# Interface Variants of a Minibinder Against a Replicative DNA Helicase

The target is the replicative DNA helicase of Bacillota, possibly a single domain of it.

Target sequence: MQYTDAEAALIGGLISTYFFQPAVSASLKDAYSRVLEHLHQNALTSSDLQQIRKAVNFLMPMCQANRQTQRELMGVNARTTALLNGSR

Starting binder: SVEYVGVEGLPVPVSSLNHVIFFLKIAIEYYEKEYEENPDEKVKEIIDELKEKLKAVIEARDKWERENS

Structure prediction before any mutation:
Amino acid sequence: MQYTDAEAALIGGLISTYFFQPAVSASLKDAYSRVLEHLHQNALTSSDLQQIRKAVNFLMPMCQANRQTQRELMGVNARTTALLNGSR
Amino acid sequence: SVEYVGVEGLPVPVSSLNHVIFFLKIAIEYYEKEYEENPDEKVKEIIDELKEKLKAVIEARDKWERENS
């Protein structure tokens, strides 16, 4: 099981937007850049999946007025959980 | 293969550019509402930085589209 192409594009946007938050250290930027590379190499680790979840949870409260976006983010969280469980 | 564009030192996937623009606009609106309710100079700095990033991402998207259309 892996993310769909639409999910991967959405996740790329979430992760990139999270990186643009103030006070993001250079080492944190490097970690998230590797998440993006692993995403497109189909090589996500458990740590990458947890970072994706953090990005979703960070942006979810900001999306309260956009029901479709909330559903998409909930879908990403559900697939992230399934992938984490499959890696165990 | 996945194409990336650089935006202020961050590689952003081309397929994600419109999502970044969308989420940055949402984040800016969120912080502007917070600033209206509780004026805080640090919140103002966040808004200004995010607007700078938004402009950079839009310019990168527009440049890529011109070069690849």

All structures and changes in binding described here come from computation, not from measurement.

## The first helix and the adjoining strand

The first step puts valine in place of binder Ser15, which only grazes target Ala9. Predicted binding is stronger, and the variant becomes the baseline, the design on which further edits are made. Valine rests against Ala9, suggesting that a small nonpolar group suits this methyl side chain better than a hydroxyl does.

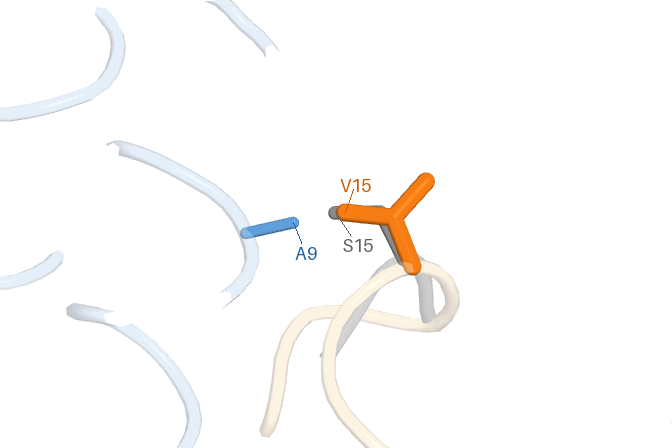
Valine in place of Ser15 beside target Ala9, with the old side chain gray, the new one orange and the target blue. The close-ups each come from a single predicted structure, whose polar contacts are dashed; the text counts only contacts that most of the models share.

Next comes threonine in place of Val20, which touches target Gly13, Ser16 and Phe20. The edit ranks better and is carried forward. Threonine keeps the serine and phenylalanine contacts, leaves Gly13 and makes a backbone hydrogen bond to target Thr17. It may suit this partly polar patch by adding a hydroxyl while preserving valine's compact, branched shape.

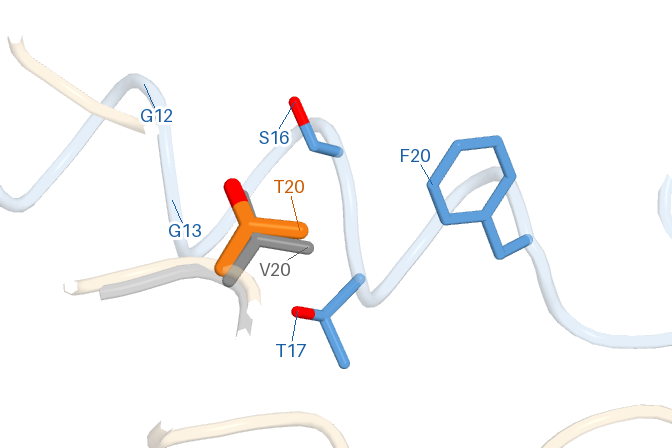
Threonine in place of Val20, with target Gly13, Ser16, Thr17 and Phe20.

One turn along, arginine is tried in place of Leu24, which lies against target Thr17 and Phe20. The ranking hardly moves, so leucine stays. Arginine retains Thr17 and hydrogen-bonds to the backbone of target Ser16, but contacts with target Phe20 and Pro22 are lost, perhaps cancelling the gain.

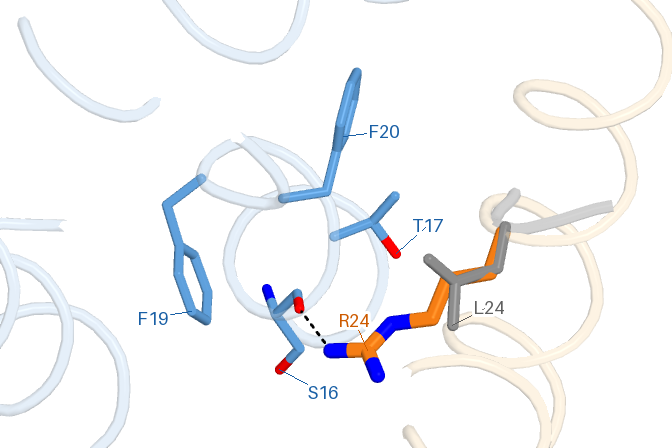
Arginine in place of Leu24, near target Ser16, Thr17 and Phe20.

On the second strand, lysine goes in place of binder Leu10, which in the baseline meets target Phe20 and Lys29. The variant underperforms in silico and is set aside. Lysine touches target Phe20 and Tyr32, while binder Leu24 and Val57 part from Phe20. A positive charge is plausibly ill suited to an aromatic surface near another lysine.

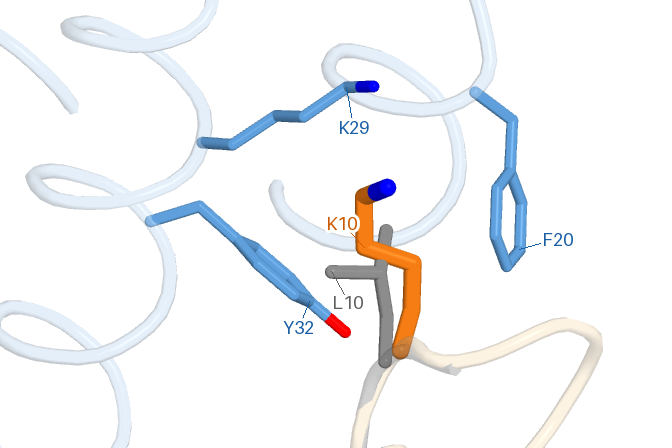
Lysine in place of binder Leu10, among target Phe20, Lys29 and Tyr32.

## The early turns of the first helix

Binder His19 contacts target Ala9 and Leu10. Lysine in place of His19 is predicted to be tolerated, without advantage, and is not adopted. It forms a salt bridge with target Glu72 but gives up Ala9, apparently an even exchange.

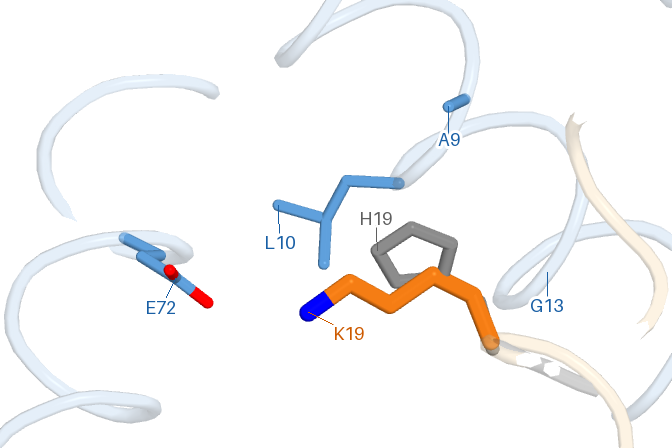
Lysine in place of His19, with target Ala9, Leu10 and Glu72.

The following step sets glutamine in place of Thr20, which touches target Ser16 and Phe20 and has a backbone hydrogen bond to Thr17. Predicted binding is far weaker, and threonine remains. Glutamine bonds to the backbone of target Ser16, but both it and binder Val57 lose Phe20. The longer side chain probably fits poorly where the helices come close.

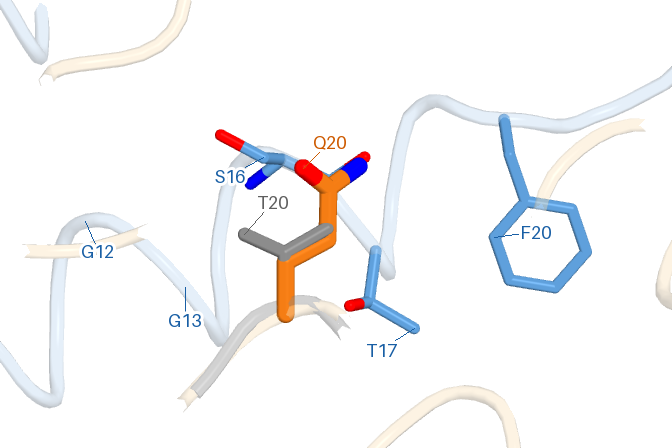
Glutamine in place of Thr20, facing target Ser16, Thr17 and Phe20.

Binder Ser16 hydrogen-bonds to the backbone of target Ala9 and sits against Gly12. With alanine in place of this serine, the design ranks worse and is dropped. Alanine still meets Gly12 but has no hydroxyl, which points to the missing hydrogen bond as the cost.

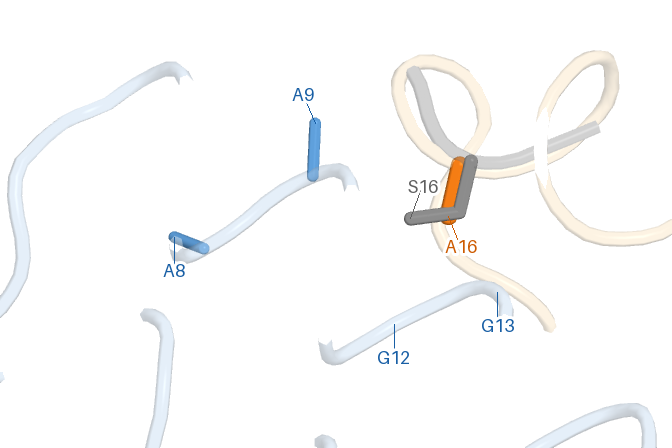
Alanine in place of binder Ser16, beside target Ala9 and Gly12.

Tyrosine is then placed in the site next to target Ala9 and Leu10, in place of His19. It performs about as well in silico, leaving the baseline unchanged. Both contacts persist, so one ring seems able to stand in for the other.

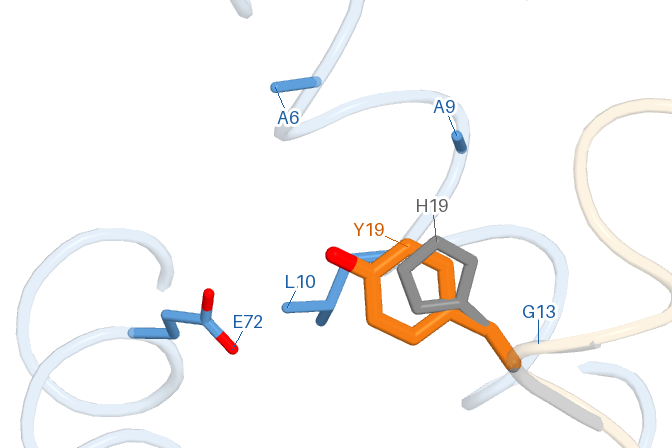
Tyrosine in place of His19, near target Ala9, Leu10 and Glu72.

Another step introduces glutamine in place of binder Ser16, the partner of target Gly12 and the Ala9 backbone. The edit is predicted to be severely damaging and is discarded. Glutamine keeps Gly12 but bonds instead to target His40 and the backbone of target Ala8. These new bonds evidently do not compensate, perhaps because the site needs serine's short reach.

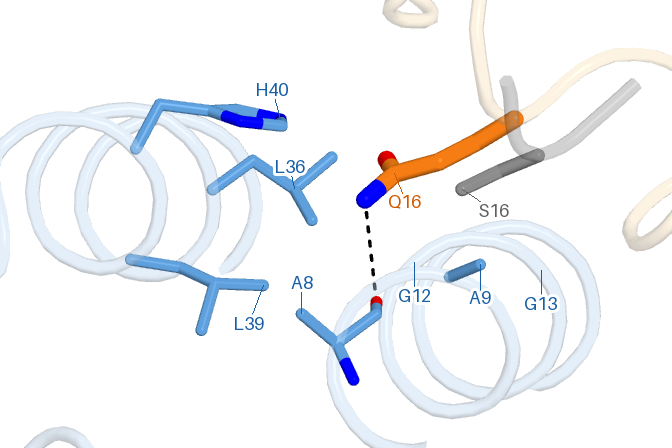
Glutamine in place of binder Ser16, with target Ala8, Ala9, Gly12 and His40.

## Across the two helices

In the second helix, leucine goes in place of Lys53, which leans on target Phe20. This variant is predicted to bind worse, so lysine is retained. Leucine still reaches the ring, but binder Val7, Leu24 and Val57 no longer do. Its branching may disturb a cluster that accommodates lysine's slender chain.

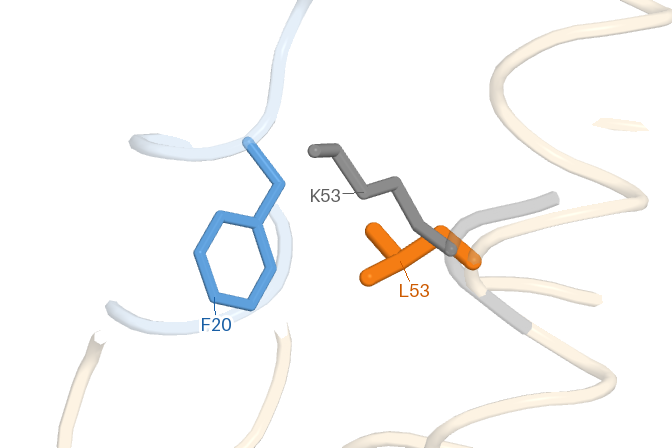
Leucine in place of Lys53, next to target Phe20.

Back on the first helix, aspartate is tried in place of His19, the neighbour of target Ala9 and Leu10. Predicted binding is essentially unchanged, and histidine stays. Aspartate holds only the leucine contact. Since either charge is tolerated here, electrostatics at this position probably matters little.

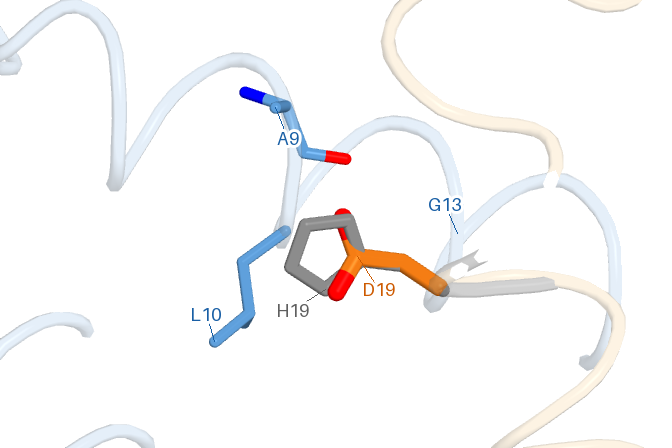
Aspartate in place of His19, with target Ala9, Leu10 and Gly13.

Farther along that helix, Ala27 makes only marginal contact with target Met62. Asparagine in place of Ala27 outperforms the baseline in silico and is incorporated. It hydrogen-bonds to target Gln21 and settles against Met62, although binder Tyr31 loses that methionine. The amide likely fills underused space while supplying a polar partner.

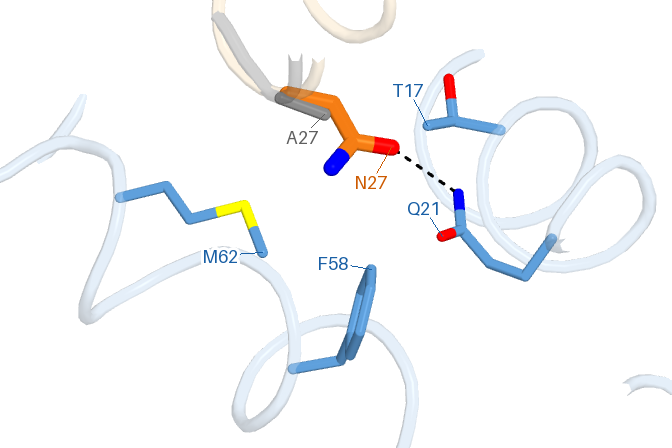
Asparagine in place of Ala27, among target Thr17, Gln21, Phe58 and Met62.

## The first strand and its loop

Phenylalanine in place of Tyr4 removes a hydroxyl from a residue that merely brushes target Leu36, Glu37 and His40. The design ranks about level with the baseline and is not kept. The new ring only skims Leu36 and His40, consistent with a peripheral position.

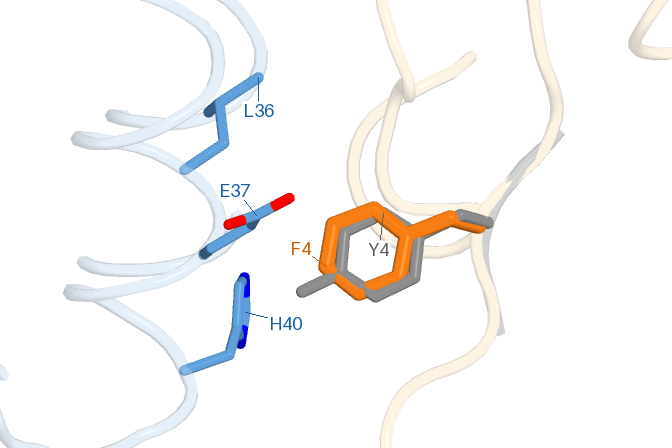
Phenylalanine in place of Tyr4, near target Leu36, Glu37 and His40.

In the loop, methionine goes in place of Glu8, which now contacts target Phe20. The edit is predicted to be neutral, and glutamate remains. Methionine scarcely reaches target Phe19 and Phe20, while binder Lys53 gains a hydrogen bond to the Phe20 backbone. These small shifts may offset each other.

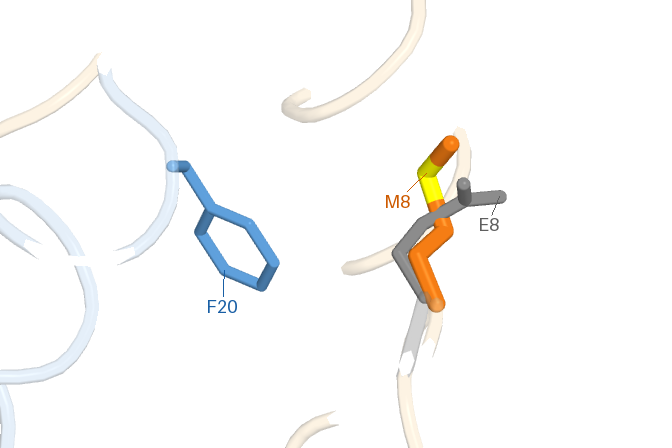
Methionine in place of Glu8, beside target Phe20.

## The helical face and the target's Phe20 region

Glutamine in place of Thr20 is tried again, now with binder Asn27 present and threonine touching only target Ser16. It ranks worse and is rejected. Glutamine contacts target Gly13 and Ser16 and makes backbone-mediated hydrogen bonds with that serine and Thr17. However, binder Leu10 and Val57 lose target Phe20, and Glu49 loses target Pro22, again suggesting that extra length unsettles the surrounding fit.

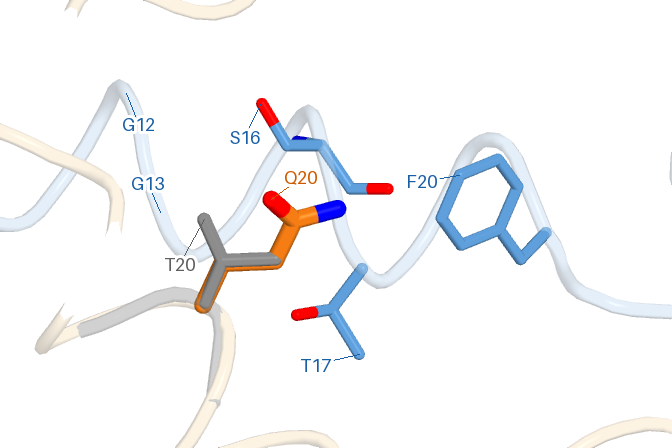
Glutamine in place of Thr20, with target Gly13, Ser16, Thr17 and Phe20.

Glu49 of the binder's second helix lies against target Pro22. Glutamine in place of Glu49 makes no appreciable difference to predicted binding, and the baseline stands. The proline contact survives, so it probably depends on shape more than charge.

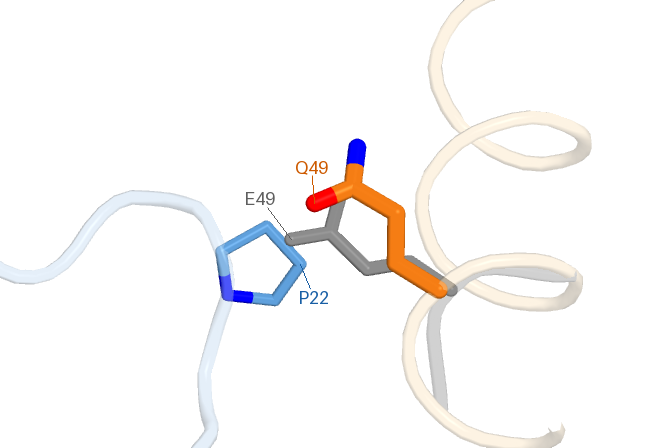
Glutamine in place of Glu49, next to target Pro22.

The next edit is tryptophan in place of binder Ser16, which adjoins target Gly12 and bonds to the Ala9 backbone. Predicted binding is weaker, so serine is kept. The indole spans target Gly12, Tyr32 and Leu36, and the contacts of binder Leu10 rearrange. As with alanine and glutamine, the bond to Ala9 disappears, a likely shared cause.

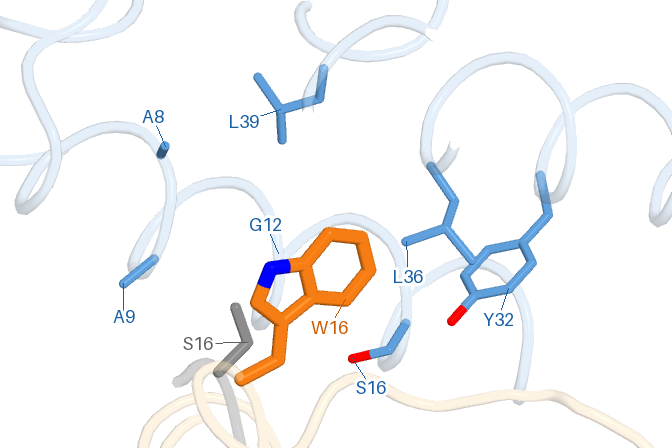
Tryptophan in place of binder Ser16, among target Ala9, Gly12, Tyr32 and Leu36.

Binder Leu50 sits at the fringe of target Phe20, Gln21 and Pro22. Histidine in place of Leu50 ranks far worse and is not carried forward. It hydrogen-bonds to Gln21, yet binder Leu10 loses target Ser16, Ser33 and Leu36. Leucine may support the binder's own core, though the contacts alone do not explain so large a penalty.

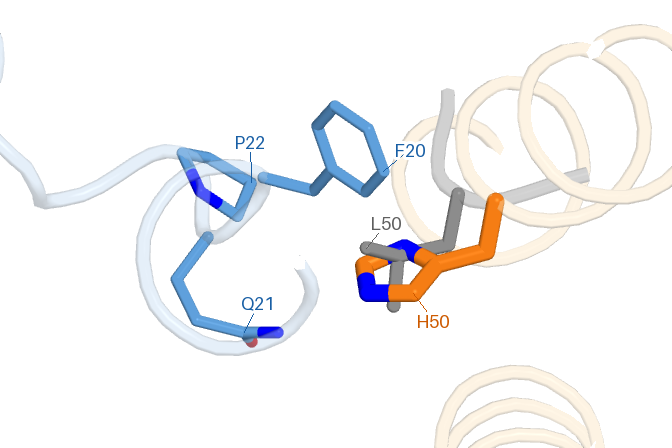
Histidine in place of Leu50, near target Phe20, Gln21 and Pro22.

## The interface as a whole

The best design carries valine in place of Ser15, threonine in place of Val20 and asparagine in place of Ala27. It ranks far better than the start, and its interface is predicted with confidence.

Final binder: SVEYVGVEGLPVPVVSLNHTIFFLKINIEYYEKEYEENPDEKVKEIIDELKEKLKAVIEARDKWERENS

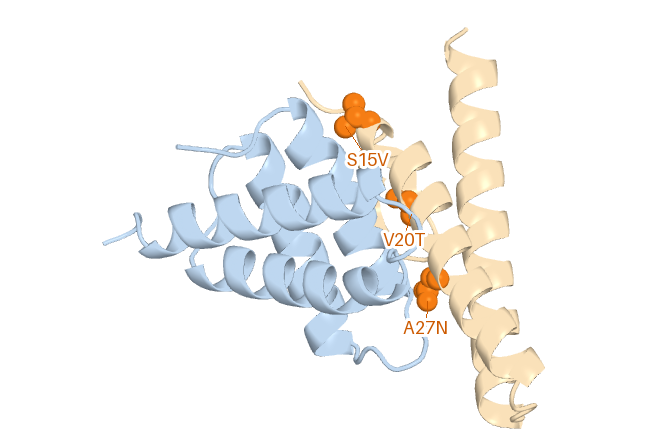
The final complex, with the target pale blue, the binder pale orange and the side chains that differ from the start as orange spheres.

In the model, the binder's first helix carries much of the interface. Its Phe23 lies among target Leu10, Gly13, Leu14, Thr17 and Leu59, and its Ile26 and Tyr30 cover target Met62, although no step tests these positions. Along this helix, the predictions favor a small nonpolar residue at 15, serine at 16 to bond to the target backbone, compact threonine at 20, and asparagine at 27 to reach target Gln21 and Met62. Target Phe20 is surrounded by binder Val7, Glu8, Leu10, Lys53 and Val57. In and behind that cluster, the predictions favor keeping leucine at 10 and 50 and lysine at 53.

Binder positions 4, 8, 19, 24 and 49 accept the substitutions tried, without benefit. The predictions argue against replacing serine at 16, and against glutamine at 20, lysine at 10, histidine at 50 or leucine at 53. They favor an added hydrogen bond only where the side chain also fits its site and leaves the neighbouring contacts largely intact.